A binder for the eukaryotic SKP1-like protein must cover a chemically mixed surface. Aliphatic and aromatic side chains on the target's helices and loops lie among charged groups and exposed backbone, so burying the former risks stripping water from the latter without supplying a new partner.

Target sequence: MSSSTAENGGKKITLRSSDGEVFEVEDAVAVESQTIKHMIEDDCADNVIPLPNVTGKILSKVIEYCKRHVDAAASATKADDKLASAAASDEDLKVFDADFVKVDQATLFDLILAANYLNIKSLLDLTCQTVADMIKGKTPEEIRKTFNIKNDFTPEEEEEVRRENQWAFE

The starting design is a 69-residue minibinder with two helices joined by a loop: MSKKEKKRKIRKLRKLLEDQLVLIDIAPKVMPEQSESGIKVTEEDKKKIARFLKEKVVKYYKKEMKKVQ

Predicted structure:
Amino acid sequence: MSSSTAENGGKKITLRSSDGEVFEVEDAVAVESQTIKHMIEDDCADNVIPLPNVTGKILSKVIEYCKRHVDAAASATKADDKLASAAASDEDLKVFDADFVKVDQATLFDLILAANYLNIKSLLDLTCQTVADMIKGKTPEEIRKTFNIKNDFTPEEEEEVRRENQWAFE
Amino acid sequence: MSKKEKKRKIRKLRKLLEDQLVLIDIAPKVMPEQSESGIKVTEEDKKKIARFLKEKVVKYYKKEMKKVQ
């Protein structure tokens, strides 16, 4: 009663970007997105999951990120056989993340939006932390120059915003 | 470092944090109104991302304040 058919083990999920690019990924990679995971669980993924809020350019980068992190997690669970490899993999993942966010400002914000839409917490953490790193330690003048910020609040608007930000000091 | 010097440094860090949080609320260029690909960014998305960014900045300054203690 045994089948001799060897499977690669994983189910493939097909994604279509907003501009029509098609990507085929392992199920484990796809479910890094809680949004995609819920679509699969609702049996809405007959063969293609459309992603109308993510371009192919950005989706390609998101898939690259998720793939690398899935691969790193798989290596960590085999740590008893690959202790030195697991330590090297952790350092390689930190290098990968650092390089991954070496992108122009527009692409960084597109990645933030994609991570938010697809509900990929680790990617949202990485990209938002990158923006926070560009801000922290800088004077308001330096931040305005970095991001070309020309807007000002009226004194009344500023007072309201400072009041709304009181949660940070509790 | 003396107790007075520690209090002065904490006050300076707190002021810098206060000013940076206001700037995050001013800065539509940090969170574009429309993605480069033309996907619209809702006001709710902007608020969510701004709050998340503020939390990251707050975490940094709270660590810096603890180092002074």

All structures and changes in binding described here come from computation, and none has been checked by experiment. Each candidate is made from the best design so far and compared with it.

## Candidate 1: Q20N

In the binder's first helix, Q20 hydrogen-bonds to the target backbone at I135 and K138 and touches I135 and I143. Following Q20N, predicted binding is enhanced, and the edit is carried forward. N20 keeps the K138 bond and the I143 contact, while binder V57 now reaches target I135. The shorter amide may fit more easily against this stretch of backbone.

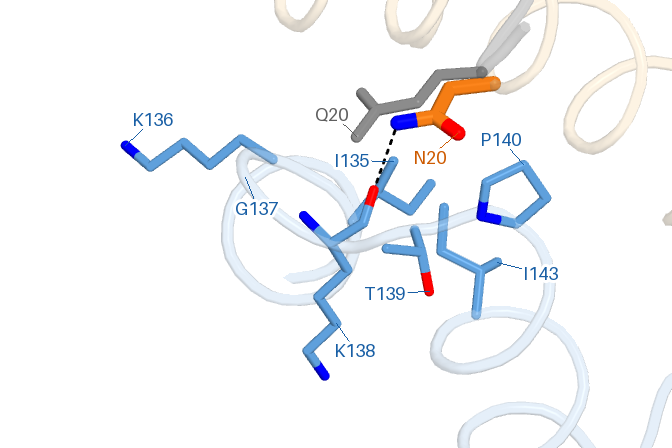
Q20N, with the old side chain in gray, the new in orange, and target residues including I135, K138 and I143 in blue. The close-ups each come from a single predicted structure, whose polar contacts are dashed; the description keeps to bonds found in a majority of the models.

## Candidate 2: L21Y

The neighboring binder residue, L21, rests against target N165 and F169. Carrying L21Y, the modelled complex appears far less stable than the best design so far, so leucine stays. Tyrosine keeps both partners, adds target A168 and hydrogen-bonds to N165, but binder V22 loses target F153. The larger ring may be accommodated at its neighbors' expense.

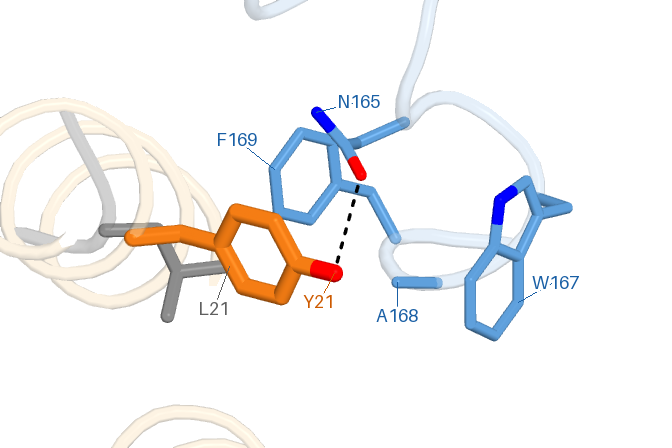
L21Y beside target N165, A168 and F169.

## Candidate 3: F52H

In the binder's second helix, F52 lies against target L124 and C128. F52H has essentially no predicted effect and is not retained. Histidine touches only L124, which suggests that a smaller, more polar ring covers this patch adequately.

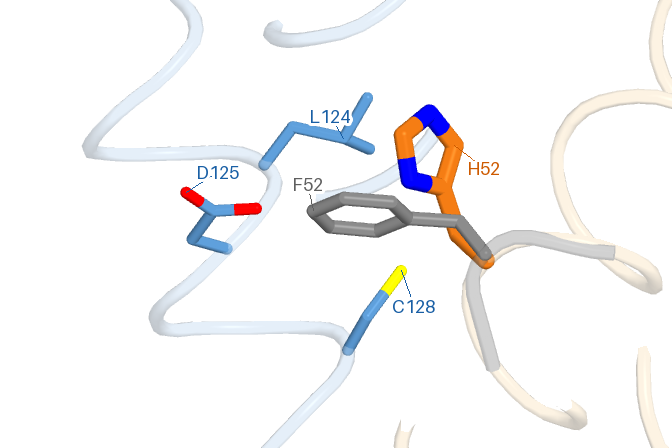
F52H with target L124, D125 and C128.

## Candidate 4: S35A

S35, in the binder's loop, hydrogen-bonds to target D110. Under S35A, computed binding is about the same, and serine stays. Alanine has no hydroxyl and only grazes D110. The lost bond probably contributes little, as is common where water can substitute.

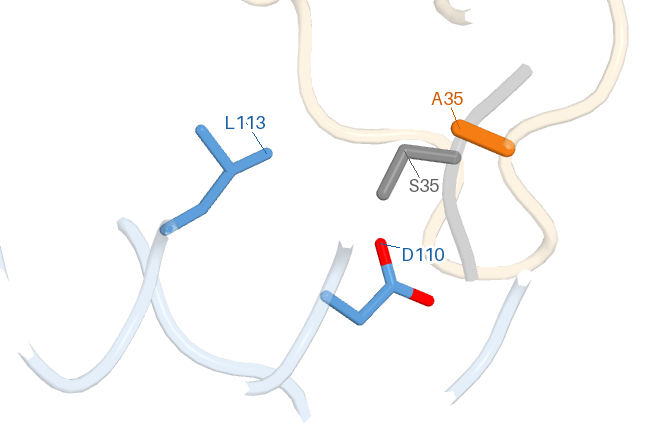
S35A near target D110 and L113.

## Candidate 5: D25Y

D25, in the binder's first helix, touches target F153 and V161 and hydrogen-bonds to N165. Following D25Y, predicted binding is greatly reduced, and the edit is dropped. Tyrosine still meets F153 and V161, but the N165 bond disappears and contacts shift on both binder helices. Lost hydrogen bonding and added bulk are both plausible causes.

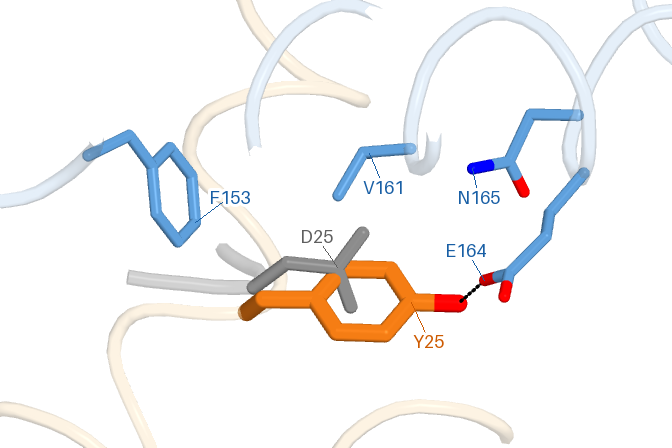
D25Y among target F153, V161 and N165.

## Candidate 6: Y60F

Late in the binder's second helix, Y60 leans on target K136. With Y60F, the modelled complex appears about as stable as the best design so far, which keeps its tyrosine. Phenylalanine makes the same contact, so the hydroxyl seems dispensable.

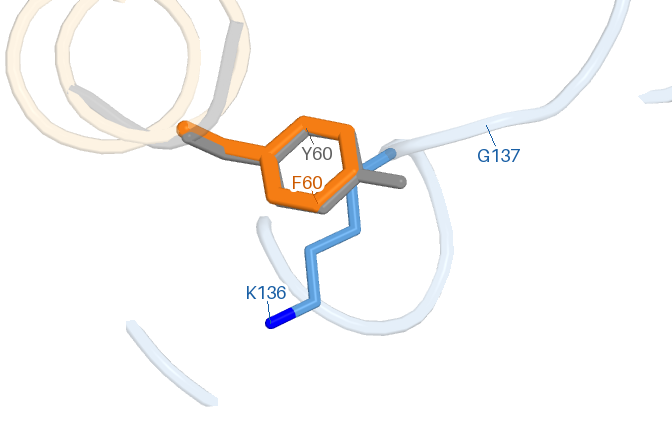
Y60F beside target K136 and G137.

## Candidate 7: K54Y

K54, also in the binder's second helix, lies along target N165 and W167 and hydrogen-bonds to N165. K54Y is predicted to be strongly unfavorable, and lysine stays. Tyrosine touches both residues but forms no such bond, and binder R14 and L21 lose target F169. A rigid ring probably cannot place a donor where the flexible lysine does.

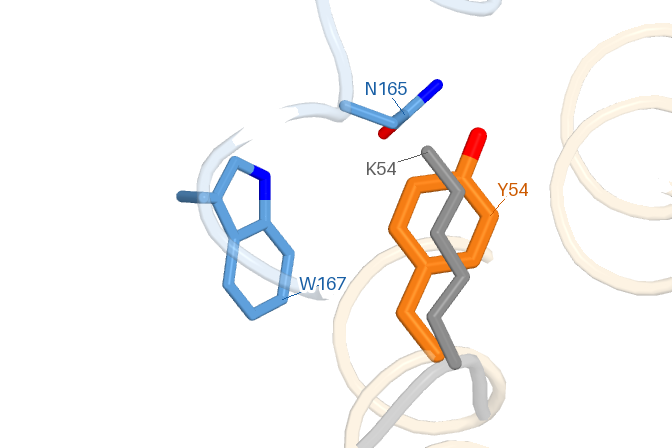
K54Y with target N165 and W167.

## Candidate 8: D19I

In the binder's first helix, D19 touches target P140 and forms a salt bridge with R162. Under D19I, computed binding is far worse, and the edit is discarded. Isoleucine keeps the P140 contact, but the bridge is gone and binder V22 also loses R162. Charge need not be the explanation: a branched hydrocarbon may itself be a poor fit beside this arginine.

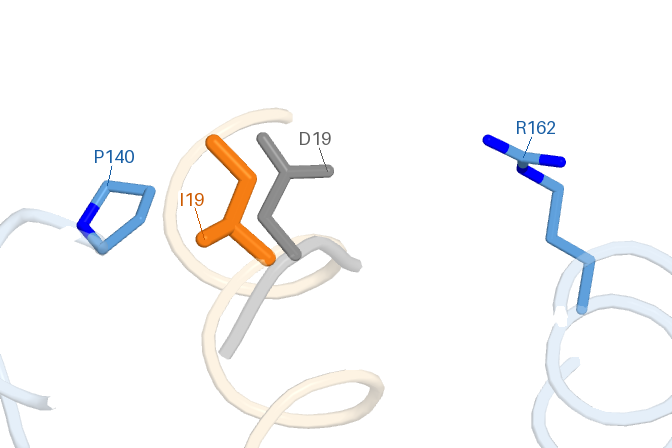
D19I near target P140 and R162.

## Candidate 9: I26S

Farther along the same binder helix, I26 meets target F153. Following I26S, predicted binding is reduced, so isoleucine remains. Serine still touches F153, but binder D25 loses that ring and binder V30 loses target N151. A small polar group probably covers this part of the target's loop less well.

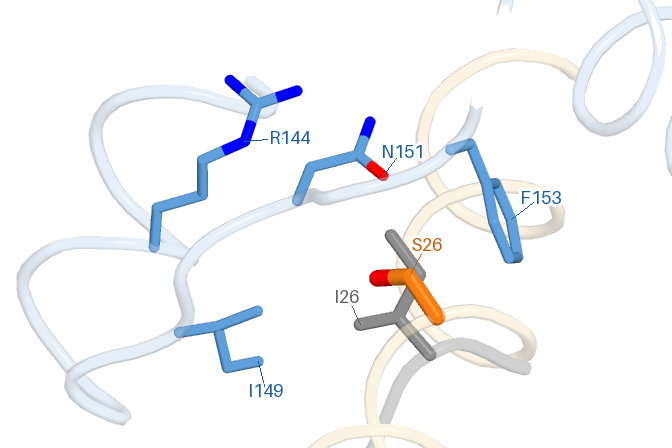
I26S with target I149, N151 and F153.

## Candidate 10: I49V

I49, in the binder's second helix, contacts target I112 and N116. Carrying I49V, the modelled complex appears roughly as stable as the best design so far, and the edit is not adopted. Valine reaches both residues, suggesting that isoleucine's extra carbon adds little.

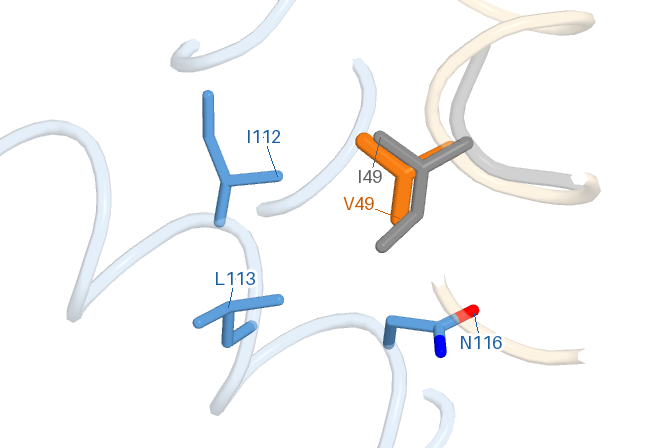
I49V beside target I112, L113 and N116.

## Candidate 11: L53I

A helical turn later, binder L53 sits against target C128 and V131. L53I is predicted to be favorable and joins Q20N in the best design so far. Isoleucine keeps both contacts and adds target A132, although binder N20 loses target I143. Since leucine and isoleucine are isomers, the likely gain is in shape, with a branch nearer the backbone matching the target helix more closely.

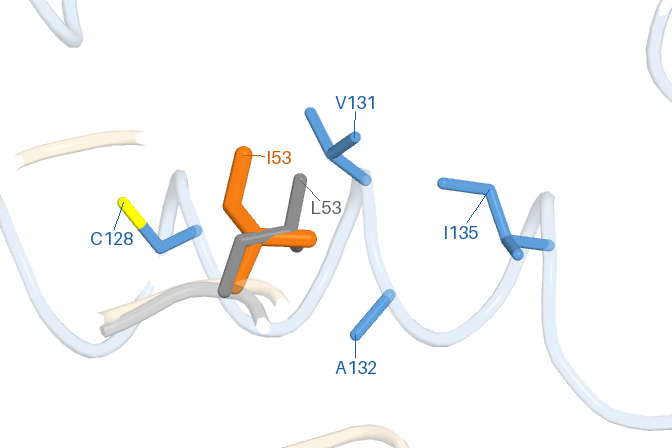
L53I against target C128, V131 and A132.

## Candidate 12: E36L

E36, in the binder's loop, places its negative charge near that of target D110. Under E36L, computed binding is essentially unaffected, and glutamate stays. Leucine removes the like-charge pairing but only brushes target A106 and D110. Any repulsion is probably mild, and little surface seems to be buried in exchange.

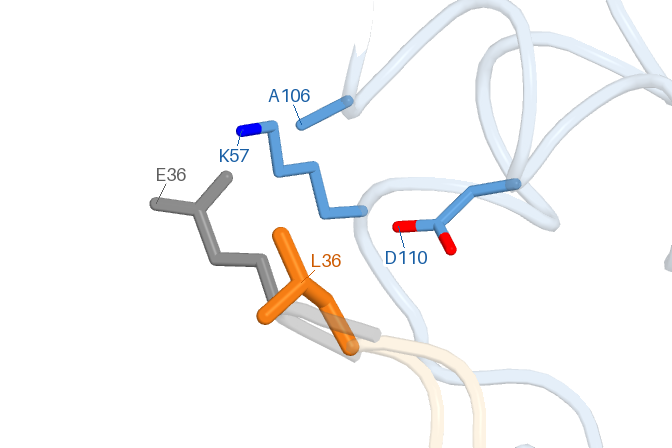
E36L near target A106 and D110.

## Candidate 13: P32V

In the best design so far, the binder's loop residue P32 has no consistent target partner. Following P32V, predicted binding is practically unaltered, and proline is kept. Valine finds no partner either. Nearby, binder Q34 gains a hydrogen bond to target Q105 while binder K29 loses its salt bridge with target E157, so such shifts may cancel.

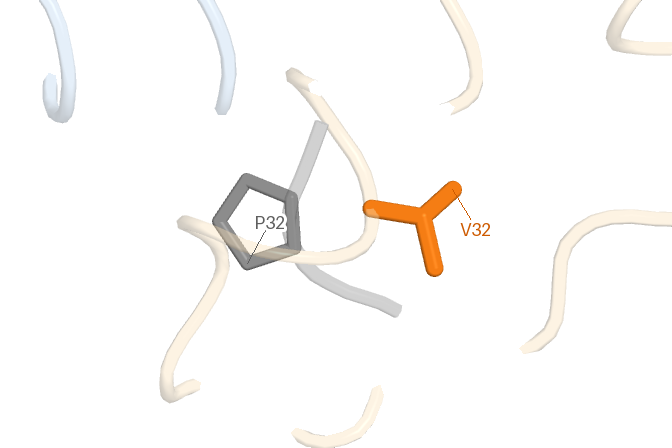
P32V, with no target residue close enough to draw.

## Candidate 14: D19S

Binder D19 still touches target P140 and pairs with R162. With D19S, the modelled complex appears about as stable as the best design so far, and aspartate stays. Serine keeps P140 and loses the salt bridge, while binder E18 comes against target R162 and binder K15 no longer sits near that like charge. The bridge thus seems expendable, pointing to bulk or hydrophobicity as the trouble with D19I, though that candidate lacks L53I.

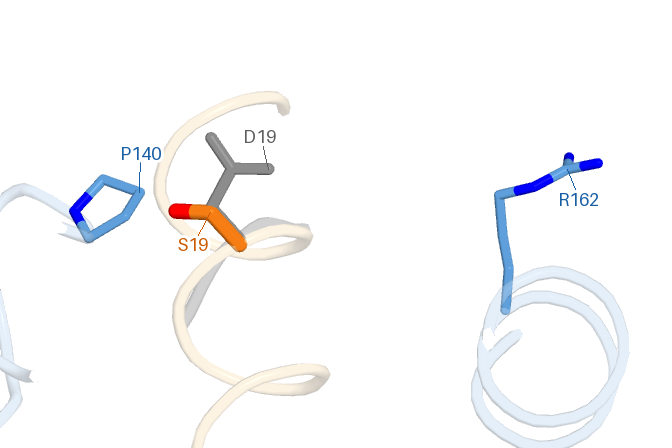
D19S beside target P140 and R162.

## Candidate 15: V22R

V22, in the binder's first helix, touches target F153 and R162. V22R has no appreciable predicted effect and is not carried forward. Arginine keeps F153 and forms salt bridges with target D152 and E158, but it approaches the target's positive R144, and binder D19 loses its bridge to R162. The electrostatic gains and costs may balance.

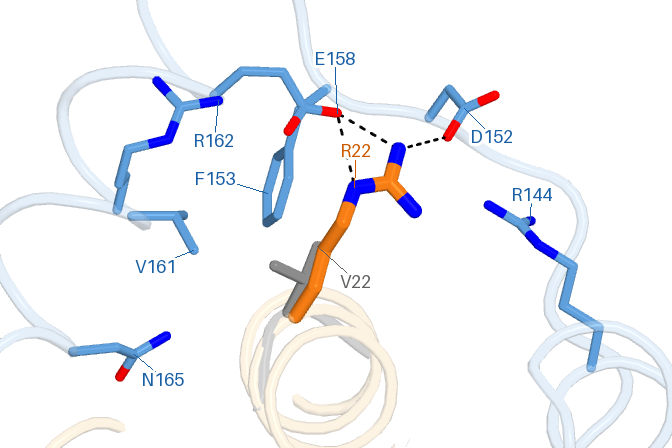
V22R among target R144, D152, F153, E158 and R162.

## Candidate 16: N20W

Binder N20 now touches target I135 and hydrogen-bonds to the backbone of K138. Under N20W, computed binding is worse, and asparagine stays. Tryptophan keeps both interactions and adds target K136 and I143, but binder Y61 loses its bond to the target backbone at G137, and binder K29 its bridge to target E157. The large ring probably crowds this site, consistent with asparagine also outranking glutamine.

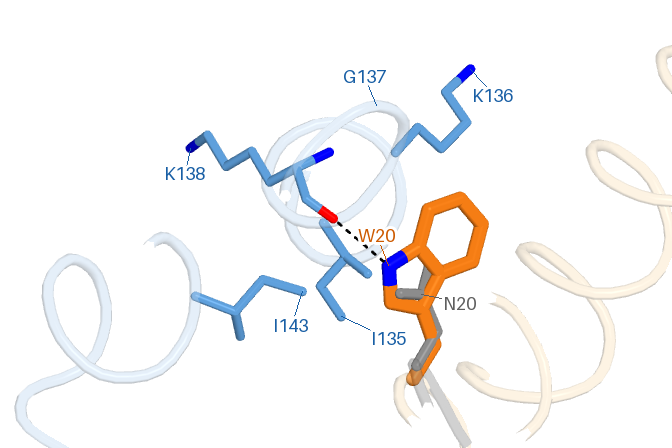
N20W with target I135, K136, G137, K138 and I143.

## What the target asks of a binder

The best design overall carries Q20N/L53I and is predicted to bind far better than the start.

Final sequence: MSKKEKKRKIRKLRKLLEDNLVLIDIAPKVMPEQSESGIKVTEEDKKKIARFIKEKVVKYYKKEMKKVQ

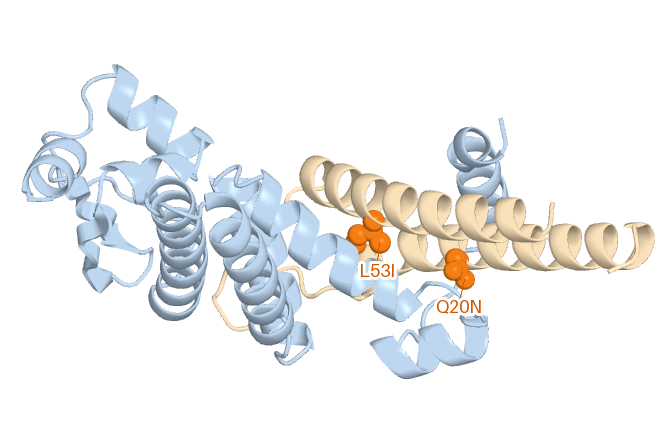
The final complex, with the target in pale blue, the binder in pale orange, and the side chains of Q20N/L53I as orange spheres.

The predictions favor a binder whose helices carry the interface with closely fitted side chains. Among nonpolar positions, they prefer isoleucine to leucine at 53, against target C128, V131 and A132. They also prefer isoleucine to serine at 26, against target F153, and leucine to tyrosine at 21. Among polar positions, they favor a short amide at 20, bonded to the target backbone at K138, and the binder's D25 and K54, both bonded to target N165.

The edits to avoid, by these predictions, are tyrosine at binder positions 21, 25 and 54, tryptophan at 20, serine at 26, and isoleucine at 19, where a small polar residue suffices with or without a charge. The substitutions tried at 22, 49, 52 and 60, and in the loop at 32, 35 and 36, are tolerated without clear gain. On this surface, a larger side chain may touch more of the target, yet the expected improvements come from small adjustments of length and branching that preserve a residue's chemistry.